Editing a minibinder against the antitoxin HicB

The starting design is an 86-residue helical minibinder that rests its first and third helices against the bacterial antitoxin HicB. All structures and binding effects described here are inferred by computation, and none has been observed in an experiment.

Target sequence: MDYQYPAQLTKLDNGSVMAEFRDVPEALTHGADEENALTWARDALLVALSGYMDDRRPIPPPTKPKRGEPVVEVPPLQAMKLAIYQAMLEQQVTQATLGEQMGIDGRQVRRILDLDHNTRIDHLLRALDVLGKRISVAISNAA

Starting design: DKFLDLMDKLHDQSEFFTNLVKDPDFDADREDVEEIFDDFAEEFDEAMEELKEAGASPKNLEILERRFRQLKRIFKRLMKKIDENQ

The binder's first helix runs past the target's Leu12, His30 and Trp40. Its third helix covers the target's Met18, Leu28, Ala44 and Val47, and forms salt bridges to the target's Glu20, Asp54 and Asp116. Each round edits the working design, the best binder so far, and is judged against it.

What happens when the binder's Arg73, which lies against the target's Glu26 from the third helix, is changed to Phe? The edit is predicted to weaken binding. The ring also rests on Glu26 but finds no new partner, and the binder's Val21 loses touch with the target's Asp116. An uncharged ring may simply be a poorer neighbour for that acid.

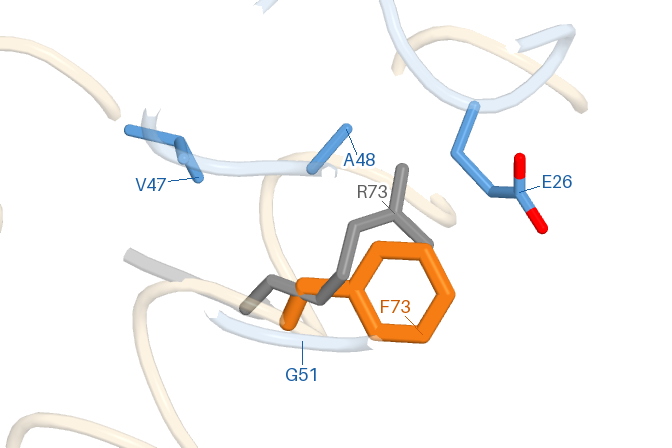
Arg73 to Phe beside the target's Glu26 and Val47, with the old side chain gray, the new one orange and target residues blue. Throughout, dashed lines are the polar contacts of just the one model drawn; the text follows the consensus of the predictions, so the two can differ.

Arg77, a turn further along, touches the target's Val47 and forms a salt bridge with its Asp116. How does Arg77 to Trp fare? The modelled interface deteriorates sharply. Trp touches both residues but cannot pair charges with the aspartate, which probably explains much of the loss. Elsewhere, the binder's Val21 leaves Asp116 and its His11 gains a hydrogen bond to the backbone of the target's His30.

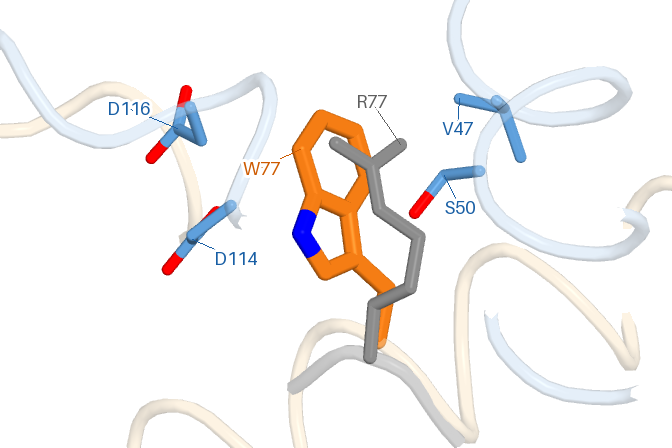
Arg77 to Trp, with the target's Val47, Asp114 and Asp116.

What about Arg66 to His together with Arg73 to Trp? Arg66 forms a salt bridge with the target's Glu20, hydrogen bonds to its Pro25 backbone and leans on its Leu28, while Arg73 touches its Glu26. This design is predicted to bind more weakly. His66 only grazes Pro25 and Glu26, whereas Trp73 spreads over the target's Glu26, Val47, Ala48, Gly51 and Tyr52. The wider coverage may fail to repay what position 66 gives up, but the two effects cannot be separated.

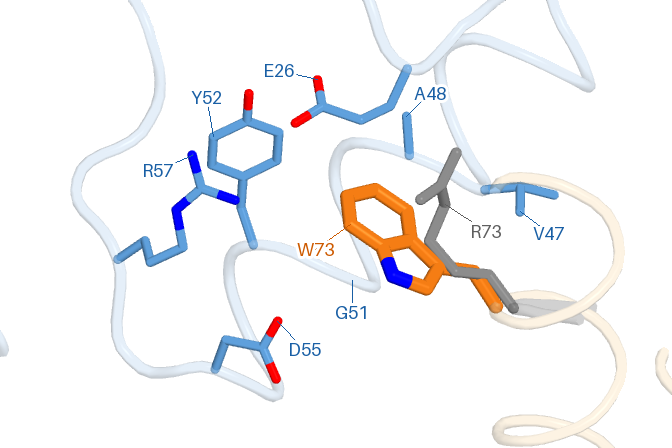
Arg73 to Trp, with target residues including Glu26, Val47, Ala48 and Tyr52.

The binder's His11 sits against the target's His30 and Trp40. What follows from His11 to Glu, combined with Arg73 to Lys beside the target's Glu26? By the model, the result is far less likely to bind. Glu11 keeps only Trp40, and Lys73 trades Glu26 for a salt bridge with the target's Asp55. The binder's Arg77 gains a bridge to the target's Asp114, while its Leu4 slips off the target's Leu12. Placing a carboxylate against an aromatic patch could be costly, though either edit may be responsible.

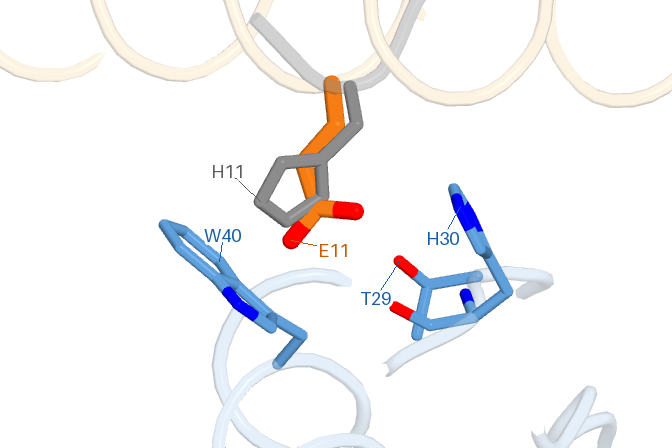
His11 to Glu, with the target's Thr29, His30 and Trp40.

In the third helix, Gln70 touches the target's Ala44 and hydrogen bonds to its backbone. How does Gln70 to Arg compare? Binding is predicted to weaken. Arg still touches Ala44 but loses the hydrogen bond, suggesting that a long, charged side chain fits this spot less well than a neutral amide.

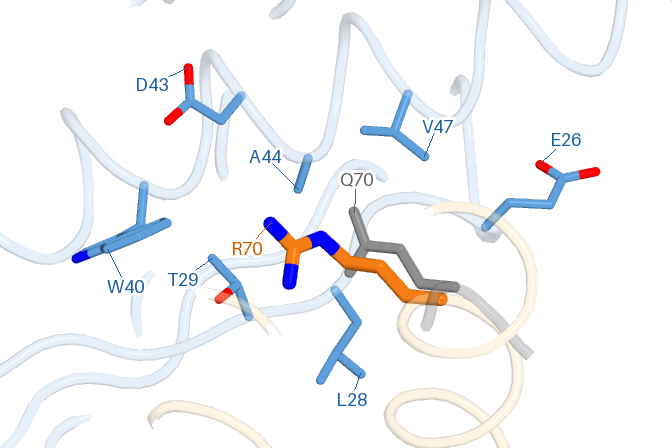
Gln70 to Arg, with target residues including Glu26, Leu28 and Ala44.

What does Arg77 to Tyr do to the position that touches the target's Val47 and pairs with its Asp116? The design is less likely to bind, by the model. Tyr hydrogen bonds to the target's Asp114 and Asp116, but the Val47 contact goes, as does the one between the binder's Val21 and Asp116. Neutral hydrogen bonds seem an incomplete substitute for a positive charge here.

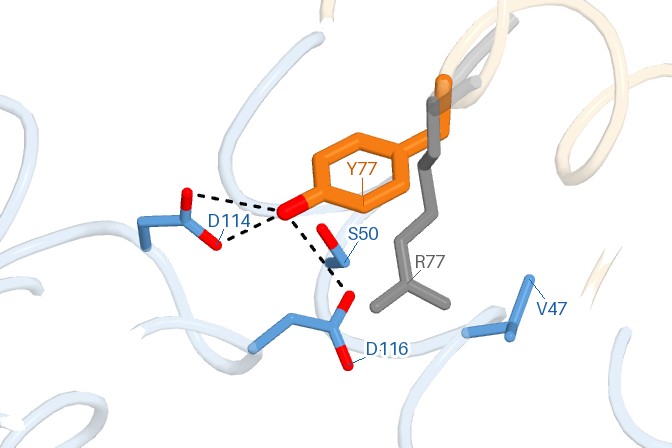
Arg77 to Tyr, with the target's Val47, Asp114 and Asp116.

Gln70 bonds to the backbone of the target's Ala44, and Arg73 rests on the target's Glu26. What if Gln70 to Asn and Arg73 to Leu are made together? The pair is predicted to strengthen binding greatly, and both edits enter the working design. Asn70 keeps its hold on Ala44 and adds a hydrogen bond to the Glu26 backbone, while Leu73 settles on the target's Val47. The shorter amide plausibly links the two stretches of backbone as the leucine covers a nonpolar surface, but neither edit can be credited alone.

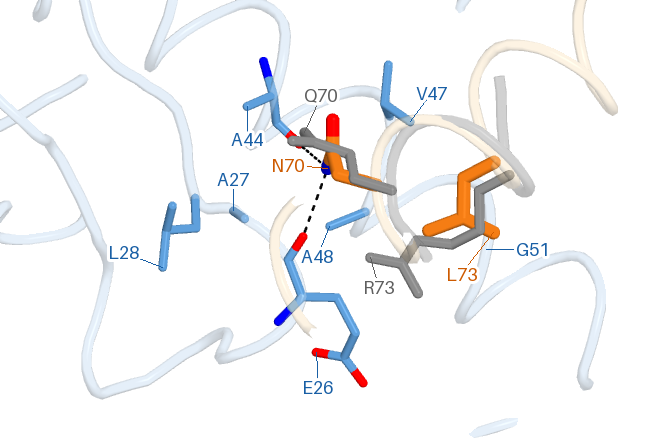
Gln70 to Asn and Arg73 to Leu, with target residues including Glu26, Ala44 and Val47.

With Leu73 now on the target's Val47, what comes of Leu73 to Tyr? Predicted binding is about the same, so Leu stays. Tyr touches the target's Glu26, Val47, Ala48 and Gly51 and hydrogen bonds to its Asp55 and Arg57, and the binder's Arg69 gains a salt bridge to Glu26. These additions bring no clear benefit, perhaps because exposed polar groups already bond well with water.

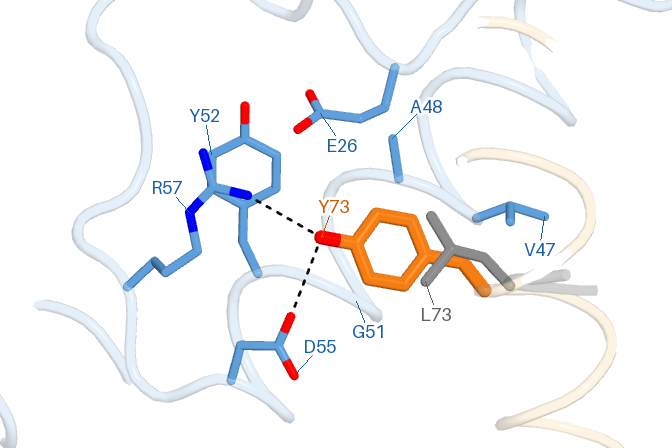
Leu73 to Tyr, with target residues including Val47, Asp55 and Arg57.

In the working design, His11 lies against the target's His30 and Trp40 and also hydrogen bonds to the His30 backbone. What is the effect of His11 to Arg? It is predicted to weaken binding. Arg makes the same contacts, so they do not explain the result. A compact ring may suit this aromatic patch better than a flexible, charged chain.

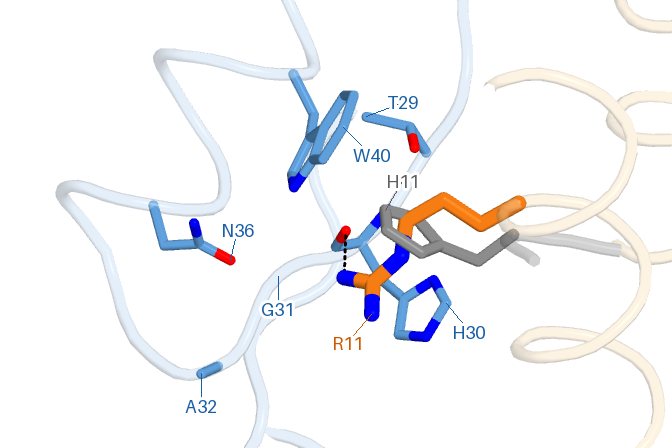
His11 to Arg, with target residues including His30 and Trp40.

How does Arg66 to Tyr turn out, where the arginine engages the target's Glu20, Pro25 backbone and Leu28? The design is predicted to bind much more weakly. Tyr rests on Pro25 and Leu28 without the salt bridge or hydrogen bond, and the binder's Lys76 replaces Lys80 as partner to the target's Asp54. The bulky ring may be hard to accommodate, so the lost polar contacts need not be the whole cause.

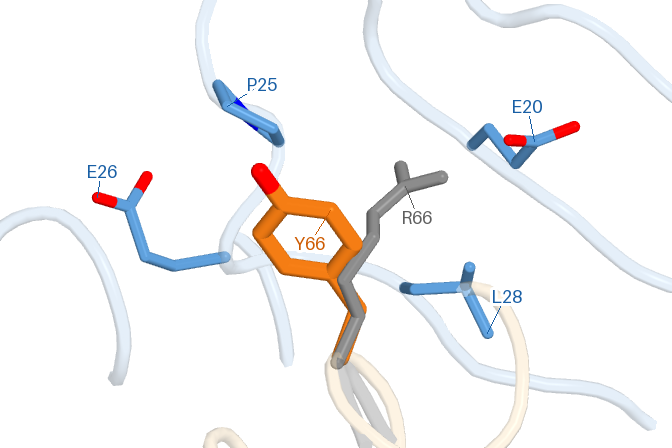
Arg66 to Tyr, with the target's Glu20, Pro25, Glu26 and Leu28.

Next door, Arg67 now lies along the target's Leu28 and Thr29. What does Arg67 to Tyr bring? The modelled interface improves, and Tyr67 joins the working design. It covers the target's Leu28, Thr29 and His30, hydrogen bonding to Thr29 and to both the side chain and backbone of His30. A ring tipped with a hydroxyl seems well matched to a strand offering both nonpolar surface and polar partners.

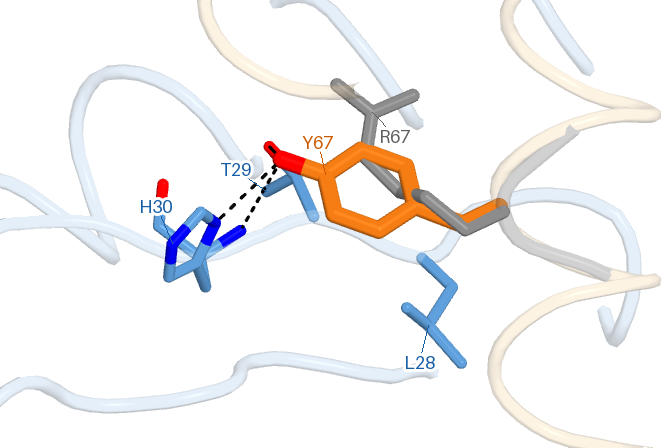
Arg67 to Tyr, with the target's Leu28, Thr29 and His30.

Arg66 still holds the target's Glu20, Pro25 backbone and Leu28. Where does Arg66 to Val lead? Predicted binding barely changes, and Arg is kept. Val touches the target's Glu26 and Leu28 with no salt bridge or hydrogen bond. Those bonds therefore look dispensable, at least with Tyr67 present, and the earlier trouble with Tyr66 may owe more to its shape.

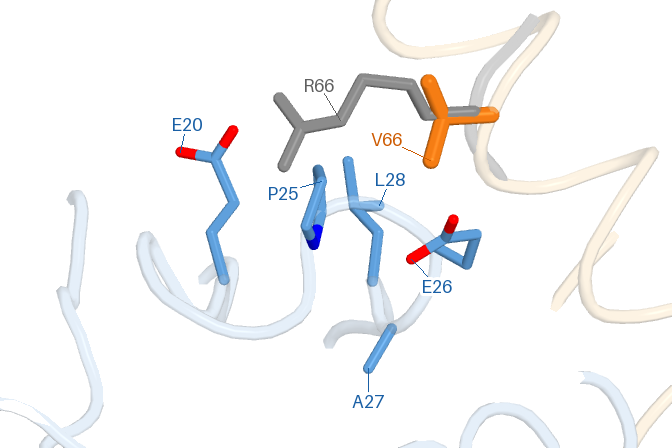
Arg66 to Val, with target residues including Glu20, Glu26 and Leu28.

Near the start of the first helix, Leu4 touches the target's Leu12 and Asn14. How does Leu4 to Asn compare? The design is about as likely to bind, by the model, and the edit is not kept. Asn retains only Asn14, which suggests that the nonpolar contact at this edge contributes little.

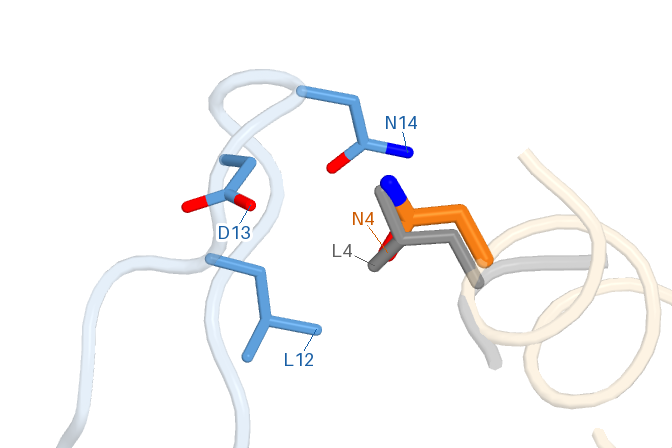
Leu4 to Asn, with the target's Leu12, Asp13 and Asn14.

The binder's Lys22 forms a salt bridge with the target's Asp43. What happens with Lys22 to Phe? The modelled interface holds steady, and Lys remains. Phe merely brushes the target's Asp43 and Asp116, but the binder's Arg77 picks up a bridge to Asp43 and its Leu73 reaches the target's Ala48. These shifts may offset the loss.

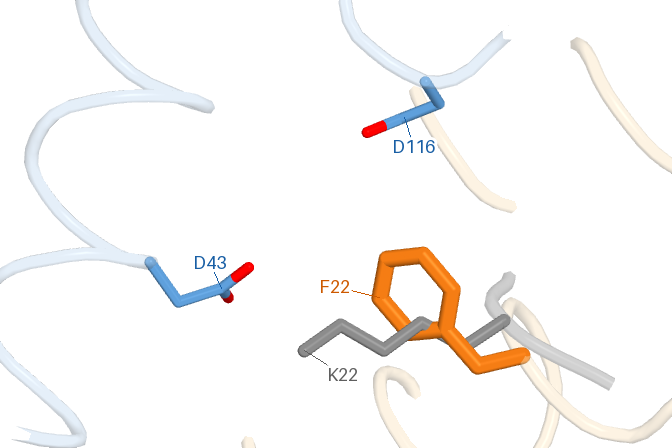
Lys22 to Phe, with the target's Asp43 and Asp116.

Back at the target's Leu12 and Asn14, what does Leu4 to Glu do? Again predicted binding is essentially unchanged, and Leu stays. Glu hydrogen bonds to the backbone of the target's Asp13 and Asn14, but brings its negative charge close to that of Asp13. The effects may cancel, or this position may just matter little.

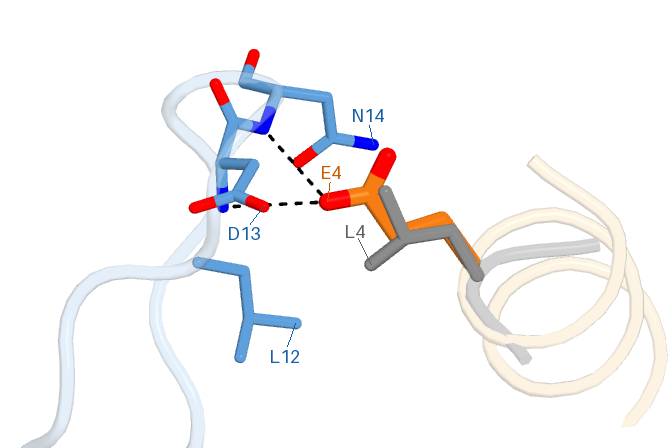
Leu4 to Glu, with the target's Leu12, Asp13 and Asn14.

Within the third helix, Ile74 sits against the target's Val47. What results from Ile74 to Pro? The edit is predicted to weaken binding severely. Pro still touches Val47, but the binder's Asn70 loses its bond to the target's Ala44 backbone, its Ile63 leaves the target's Leu28, and its Thr18 leaves the target's Trp40. Proline lacks the backbone hydrogen a helix relies on, so distortion probably outweighs the new contacts that neighbouring residues make.

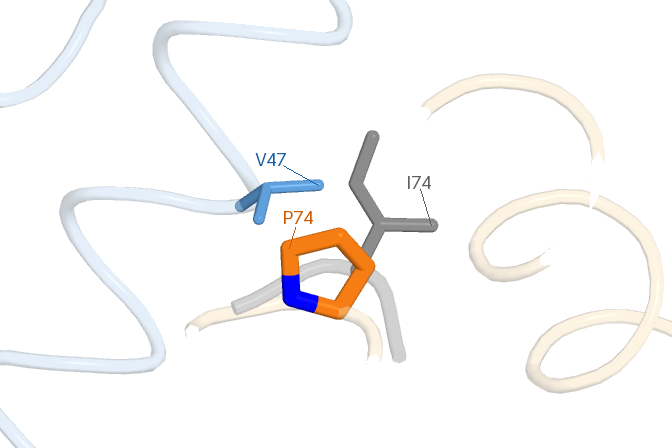
Ile74 to Pro, with the target's Val47.

Ile63 covers the target's Met18 and Leu28, while Arg77 touches its Val47 and pairs with its Asp116. How do Ile63 to Met and Arg77 to His fare together? The design is predicted to bind more weakly. Met63 keeps only Met18, which the binder's Met7 no longer reaches, and His77 makes just a hydrogen bond to Asp116. Losing the salt bridge fits the earlier results at position 77, though thinner packing around position 63 could contribute too.

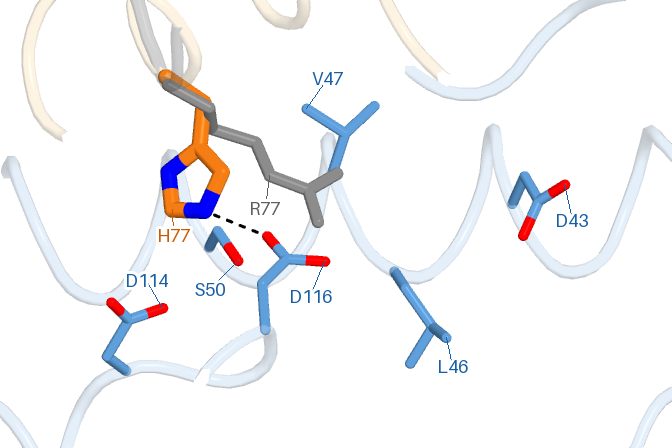
Arg77 to His, with target residues including Val47, Asp114 and Asp116.

The best design overall carries Gln70 to Asn, Arg73 to Leu and Arg67 to Tyr. It is predicted to bind far more tightly than the starting design, and its interface is modelled with confidence.

Final design: DKFLDLMDKLHDQSEFFTNLVKDPDFDADREDVEEIFDDFAEEFDEAMEELKEAGASPKNLEILERYFRNLKLIFKRLMKKIDENQ

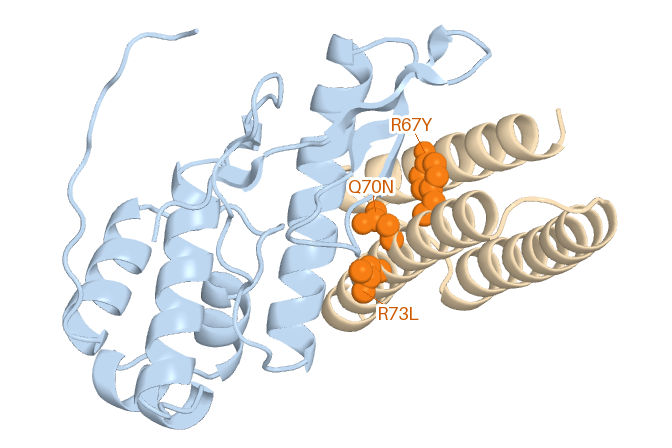
The whole final complex, with the target pale blue, the binder pale orange and the side chains that differ from the start as orange spheres.

Against HicB, the predictions favor an unbroken third helix carrying Tyr at position 67, to pack and hydrogen bond along the target's Leu28 to His30. They favor a short amide at 70, bonding to the target's Glu26 and Ala44 backbones, in combination with Leu or Tyr at 73 over the target's Val47. Position 77 does best as Arg, paired with the target's Asp116, and position 11 as His, against the target's His30 and Trp40. Ile at 63 and 74 supplies further nonpolar packing.

Binder positions 4 and 22 appear tolerant, and 66 accepts Arg or Val. The predictions argue against aromatic rings at 66 and 77, Arg at 11 or 70, and Pro at 74. Glu at 11 and Phe at 73 are also suspect, though the former was tried only alongside another edit and the latter only in the starting design.